The target is a response regulator from Pedobacter glucosidilyticus.

Target sequence: MSKENISNAIWIVEDDPDDRLMLKEAFKEFNYIKPLVFFEDGEKIIEILKKKRHKPRPNLILLDLNMPKINGRQVLAFIKEHEKTKNIPVVIFTTSRSEQEKTDSLKMGASDFITKPYKFNEMLKIAGDLIKSYG

Starting minibinder: DPSSLEDALYGDLTEEEFRAYMQYLMQQAEEFINEYGDGDDDDDFARRIRSDFREQARMYYESRRQ

Co-folded model of the target and the binder:
């Protein structure tokens, strides 16, 4: 059976190594064996999404807004403005509690806006919900 | 077969099951790199993807070793 395609994975755009580690731990607690694809900056994910391949189709892009160089708002805009990528679900996962950033992100086409939790048990709940919805 | 692998990886893992899972994740890394990599460019991206997928396999094994 060779129907497995890495483009059906969850892609995560996150520059903070501690947050990447916490996400890895949370997803693996739920017996989620598929790879998580991490992008450490917004330039790289945009570069990958621009390629003319037919299948840049992750099931979900989990996107931090606060990144150096190209911030997550620019990444979200790119994804939602391009025909090949606009249908990829994007969930914002960031430290901000700003209602303005939430409203703006949803208007730009984000599927959800999640504020990063302080506690690991809350991260587990988020990971479980994301796996159920997108995994 | 990921479904079969998922069944085998439920609960505590043997070292044989860990090796199978590592092989699975490293194959996925190579397929991703082949799909999205540049043929003649710097492979920092490829190195990071391989390293990270290897780490993911180790993390999964450690959480289920006992």
């Amino acid at each position: 059976m060779s129907k497995e395609n890495i483009s059906n994975a969850i892609w995560i755009v996150e520059d903070d190594p501690d947050d990447r580690l916490m996400l890895k731990e949370a997803f693996k607690e739920f017996n989620y064996i598929k790879p998580l694809v991490f992008f450490e900056d917004g330039e790289k994910i945009i570069e990958i999404l621009k390629k003319k391949r037919h299948k840049p189709r992750p099931n979900l892009i989990l996107l931090d807004l606060n990144m150096p160089k190209i911030n997550g708002r620019q990444v979200l805009a790119f994804i939602k403005e391009h025909e090949k990528t606009k249908n990829i679900p994007v969930v914002i996962f960031t430290t901000s509690r700003s209602e303005q950033e939430k409203t703006d992100s949803l208007k730009m086409g984000a599927s959800d806006f999640i504020t990063k939790p302080y506690k690991f048990n809350e991260m587990l709940k988020i990971a479980g919900d994301l796996i159920k919805s997108y995994g | 077969d990921p479904s079969s692998l998922e069944d085998a990886l439920y609960g505590d893992l043997t070292e044989e099951e860990f090796r199978a899972y590592m092989q699975y994740l490293m194959q996925q890394a190579e397929e991703f790199i082949n799909e999205y990599g540049d043929g003649d460019d710097d492979d920092d991206f490829a190195r990071r993807i391989r390293s990270d997928f290897r780490e993911q396999a180790r993390m999964y094994y450690e959480s289920r070793r006992q």

Every structure and binding effect described here is computed, not measured.

## Design 1: F32L, N34M, Q56E

Binder F32 packs against target I6, W11 and V37, while N34 has no steady partner. Q56 lies against target K24, K28 and L36, hydrogen bonding to the L36 backbone. With all three replaced, predicted binding is far weaker than for the starting sequence, which remains the parent. No reliable complex emerges. Leucine may underfill the hydrophobic patch, and glutamate cannot donate glutamine's hydrogen bond, but either explanation is an inference.

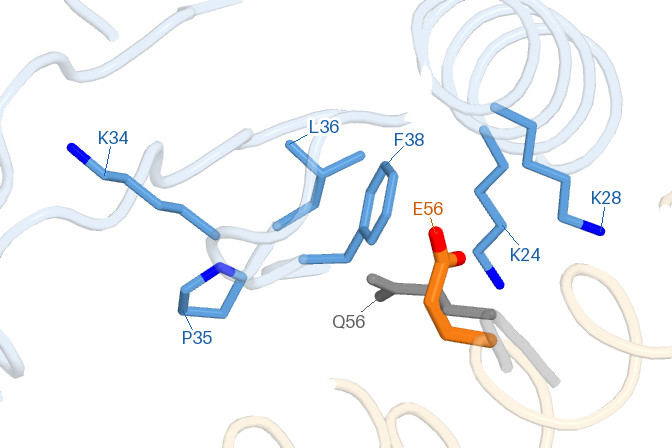
Q56E near target K24, K28 and L36, with the old side chain gray, the new one orange and target residues blue. Here and below, any dashes link polar atoms that lie close in one sampled model; the text counts only contacts that most of the models share.

## Design 2: L25F, F32Y, Y36A

On the binder's second helix, L25 touches target P35, and F32 covers I6, W11 and V37. Y36 packs against target W11, I48 and P56 and hydrogen bonds to K51 and K55. The predicted effect is severely detrimental, so the parent sequence stays. The model cannot place this variant confidently. Alanine removes a large ring and tyrosine brings a hydroxyl to a nonpolar patch; both could contribute.

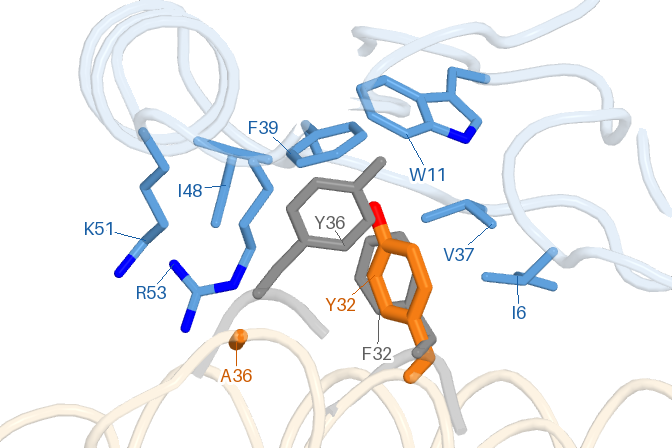
Y36A and F32Y laid onto the earlier design's pose, near target I6, W11, V37 and I48.

## Design 3: L25M, R64K

Binder L25 rests on target P35, and R64, in the third helix, hydrogen bonds to the target K28 backbone. Carrying both substitutions, the binder is predicted to bind more strongly and becomes the parent sequence. M25 keeps the P35 contact, and K64 bonds to target N31 instead. Binder R48 trades its bond to the target F38 backbone for a salt bridge with E40. Flexible methionine may fit the proline better, though its contribution is not isolated.

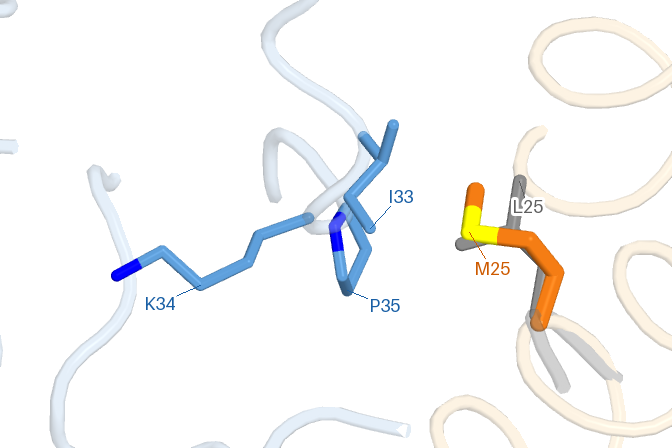
L25M beside target I33, K34 and P35.

## Design 4: N34S, D40E, Y60M

Binder N34 now makes a backbone hydrogen bond with target R53, and loop residue D40 has no steady partner. Y60 packs against target K28, N31 and I33, also bonding to N31. When these substitutions are applied, modelled binding is essentially unchanged, and none is kept. S34 and E40 make no lasting contact. M60 retains K28 and N31, and binder S63 picks up K28, so the tyrosine's hydrogen bond appears dispensable.

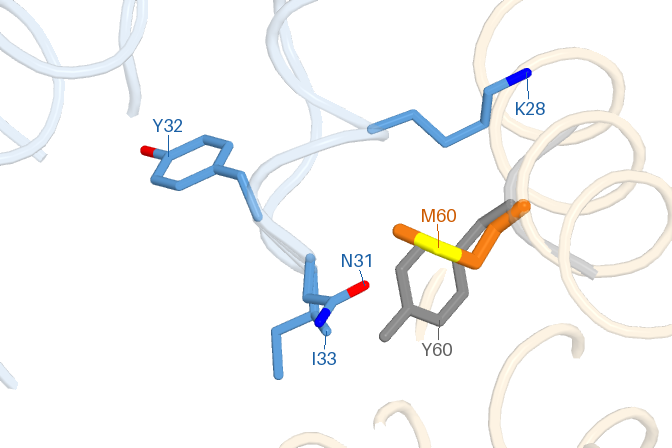
Y60M among target K28, N31, Y32 and I33.

## Design 5: P2L, G37L, Y60M

Binder P2 has no steady contact in this parent, loop residue G37 only grazes target K51 and R53, and Y60 lies against K28, N31 and I33. The variant is predicted to bind more strongly, and all three substitutions carry forward. L2 reaches target E4 and I33, L37 packs against I48, and M60 again touches K28 and N31. Since Y60M also appears in a neutral design, the leucines are the likelier source, probably by covering more hydrophobic surface.

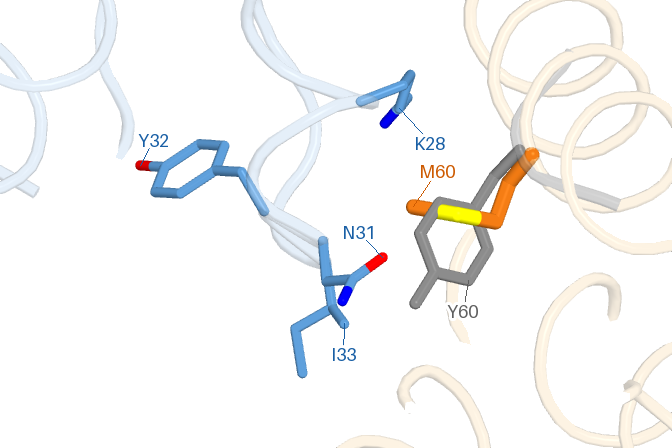
Y60M with target K28, N31 and I33 nearby.

## Design 6: L9M, Y10K, D43A

In the first helix, binder L9 packs against target N31 and I33, with a backbone hydrogen bond to N31, and Y10 brushes N31. D43 has no steady partner. The computed effect on binding is favorable, making this the parent sequence. M9 keeps the packing without the bond, K10 and A43 make no stable contact, and binder M59 gains target K28. These contacts do not clearly explain the gain.

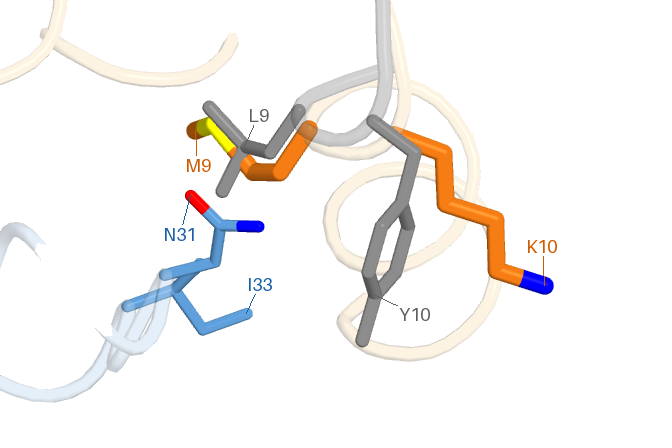
L9M and Y10K near target N31 and I33.

## Design 7: L2H, M25Y

Binder L2 touches target E4 and I33, and M25 touches P35. With these replacements, the binder is predicted to be no different from the parent sequence, which stays. Y25 packs against target I33 and P35 and hydrogen bonds to K28 and the I33 backbone. However, H2 disengages, and binder E6 and M9 lose I33. Gains on the second helix may offset losses on the first.

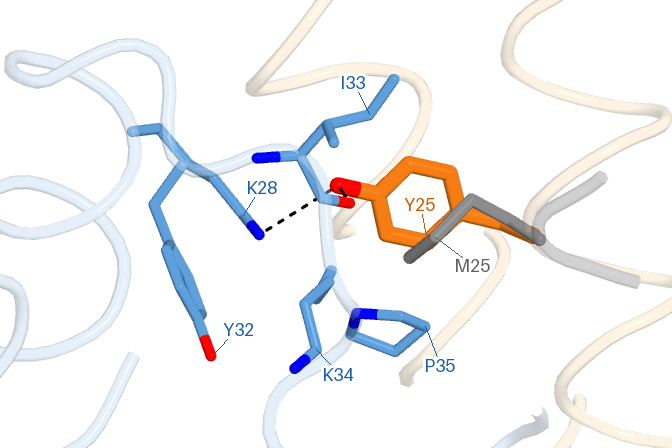
M25Y beside target K28, I33 and P35.

## Design 8: N34R, E55Q

Binder N34 has no steady partner here, while E55 forms a salt bridge with target K24. With both substitutions applied, predicted binding holds level, and neither is adopted. R34 finds no partner, and Q55 hydrogen bonds to K24. The charge at 55 seems unnecessary, perhaps because binder D52 also pairs with that lysine.

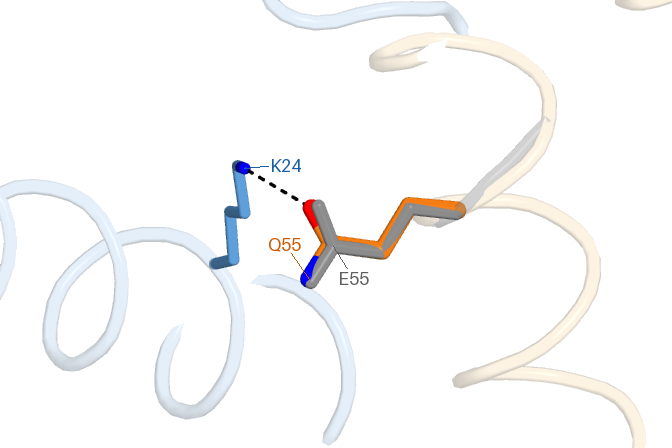
E55Q next to target K24.

## Design 9: M9Q, F32L, Y36H

Binder M9 contacts target N31 and I33, F32 spans I6, W11, V37 and F39, and Y36 packs against W11, I48 and P56. The variant is predicted to bind much less strongly than the parent sequence and is dropped. Q9 and H36 largely preserve their predecessors' contacts, but L32 reaches only target I6 and V37. Losing the ring against W11 and F39 is the likeliest cause, although three residues change together.

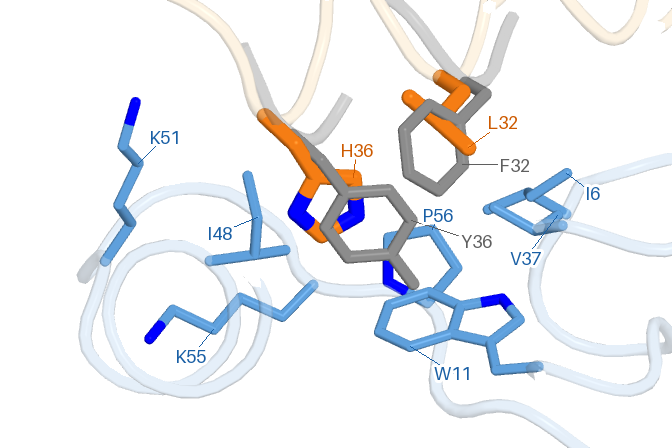
Y36H and F32L near target I6, W11, V37 and I48.

## Design 10: E35I, F45V, E55R

Binder E35 lies against target H54, with backbone hydrogen bonds to R53 and H54. F45 packs against target F39 and K44, and E55 pairs with K24. The predicted effect is neutral, leaving the parent sequence in place. I35 shifts to target K55, V45 barely reaches K44, and R55 puts a positive charge near K24. The contacts suggest a cost that does not appear, so these positions may be forgiving.

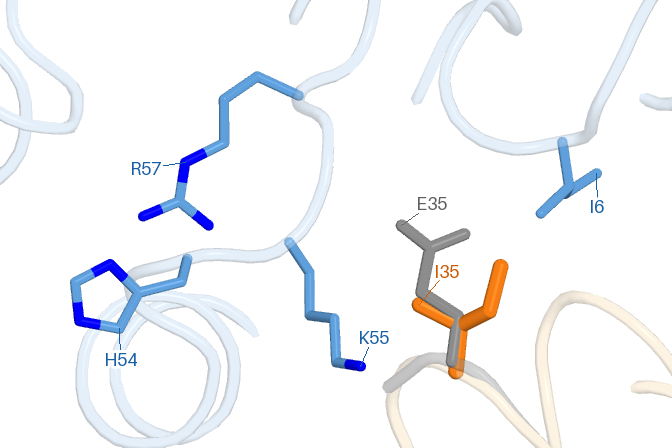
E35I near target H54, K55 and R57.

## Design 11: R19Q, R48A, Q66P

Binder R19 and Q66 have no steady partners, whereas R48 bonds to the target F38 backbone and forms a salt bridge with E40. Carrying these substitutions, the binder is expected to bind like the parent sequence, which is retained. None of the new residues holds a target contact. The arginine's interactions probably add little, as is common when polar groups compete with water.

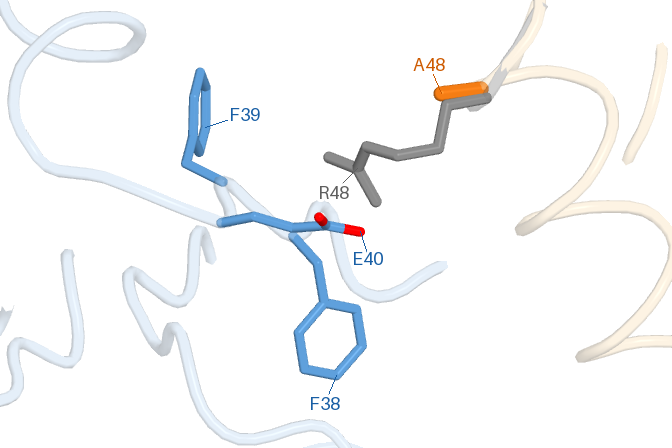
R48A beside target F38, F39 and E40.

## Design 12: S3A, R48A, F53Y

Binder S3 has no steady contact, R48 engages target F38 and E40, and F53 packs against I6, P35 and V37. When all three change, computed binding stays about the same, so the parent sequence stands. A3 and A48 lack partners. Y53 keeps only P35 of those three but hydrogen bonds to target N8, and binder Q28 gains bonds to S7 and N8. These polar contacts may compensate for lost packing.

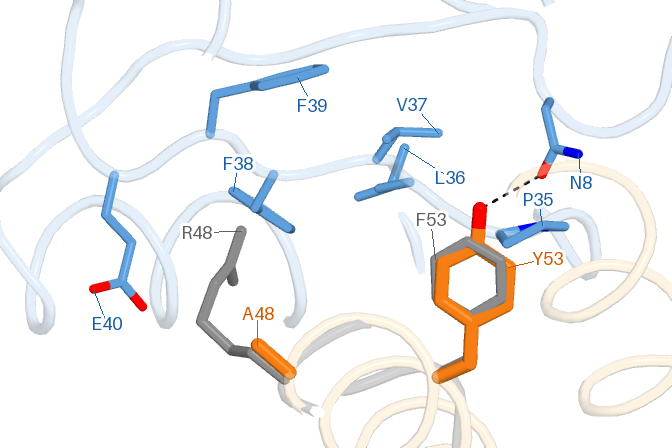
F53Y and R48A near target N8, P35, V37 and E40.

## Design 13: Q28E, R48S, F53L

Binder Q28 and F53 both touch target I6 and P35, F53 also reaches V37, and R48 engages F38 and E40. The variant is predicted to bind as strongly as the parent sequence and does not replace it. E28 and L53 keep only target P35, and S48 disengages. Position 53 apparently does not require an aromatic ring.

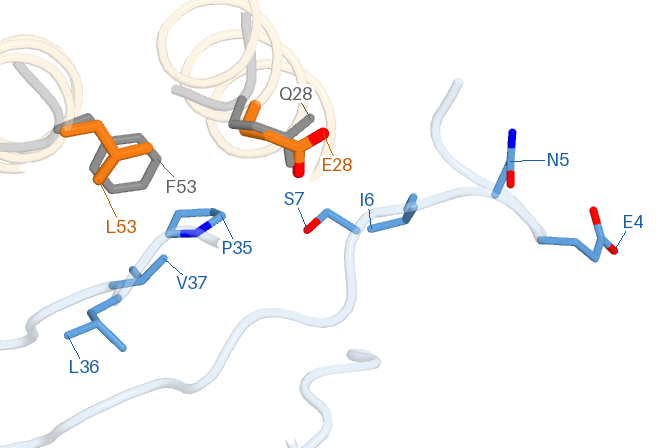
Q28E and F53L near target I6, P35 and V37.

## Design 14: Y21F, E35D

Binder Y21 packs against target I33 and hydrogen bonds to its backbone, while E35 contacts R53 and H54. The modelled effect on binding is neutral, and neither substitution is kept. F21 still covers I33, and D35 moves to target K55. The hydroxyl at 21 therefore looks optional.

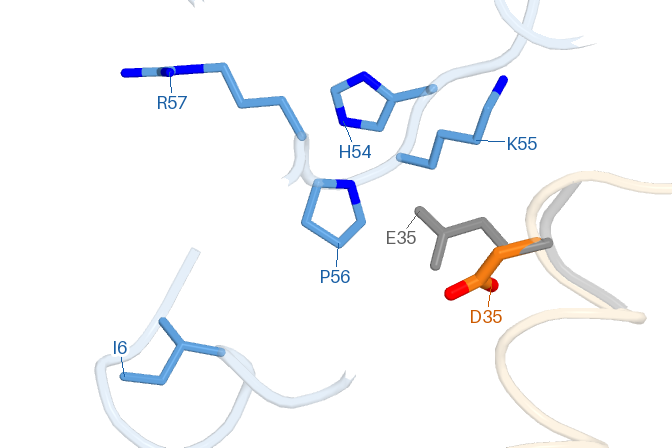
E35D near target H54, K55 and P56.

## Design 15: L5F, E31D, L37D

Binder L5 grazes target I33, E31 touches I6, and L37 packs against I48. Carrying these substitutions, the binder is predicted to be weaker than the parent sequence, which stays. F5 gains I33, but D31 loses I6 and D37 only skims R53. Binder Y36 also loses target W11, and D42 loses its salt bridge with K51. Aspartate is probably a poor replacement for leucine over I48, consistent with design 5, though E31D could share the cost.

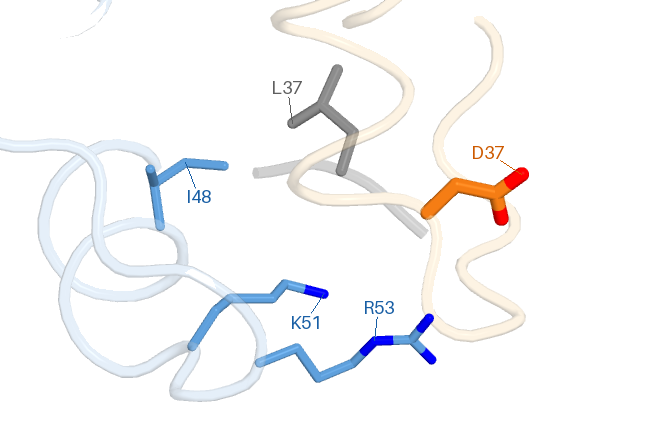
L37D near target I48, K51 and R53.

## Design 16: F32Y, D52A, Q56R

Binder F32 covers target I6, W11, V37 and F39, and D52 pairs with K24. Q56 touches target K24 and L36, bonding to the L36 backbone. When these are replaced, predicted binding weakens drastically, and the parent sequence remains. No dependable binding arrangement is found. Tyrosine's hydroxyl may not suit the hydrophobic patch, while removing an acid and adding arginine near K24 could cause repulsion.

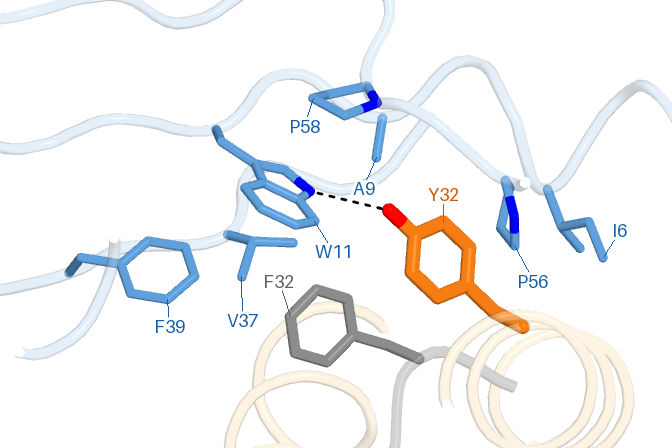
F32Y among target I6, W11, V37 and F39.

## What the predictions favor

The best sequence is design 6, which carries P2L, L9M, Y10K, L25M, G37L, D43A, Y60M and R64K. It has a confidently modelled interface and far better predicted binding than the start.

Final sequence: DLSSLEDAMKGDLTEEEFRAYMQYMMQQAEEFINEYLDGDDDADFARRIRSDFREQARMMYESKRQ

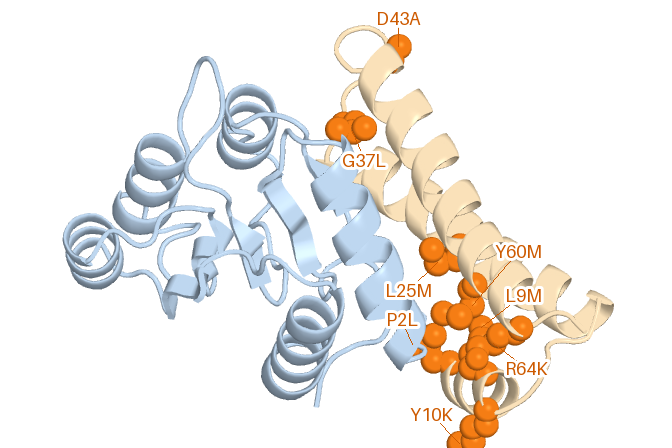
The final complex, with the target pale blue, the binder pale orange and side chains that differ from the start as orange spheres.

Above all, the predictions favor phenylalanine at binder position 32, against target I6, W11, V37 and F39. Every design with leucine or tyrosine there fares far worse. Y36, against target W11, I48 and P56, and Q56, bonded to the L36 backbone, are also worth preserving. Both change only alongside F32, however, and F32 never changes alone, so their separate importance is unresolved.

Around this core, the predictions favor nonpolar side chains: leucine at binder 37 over target I48, leucine at 2 and methionine at 9 around I33, and methionine at 25 on P35. Positions 21, 35, 45, 48, 53 and 55 accept the replacements tried, and the salt bridges from 48 and 55 appear expendable. The changes to avoid are those that shrink or add polarity to the side chain at 32, and probably those that put a charge at 56 or an acid at 37.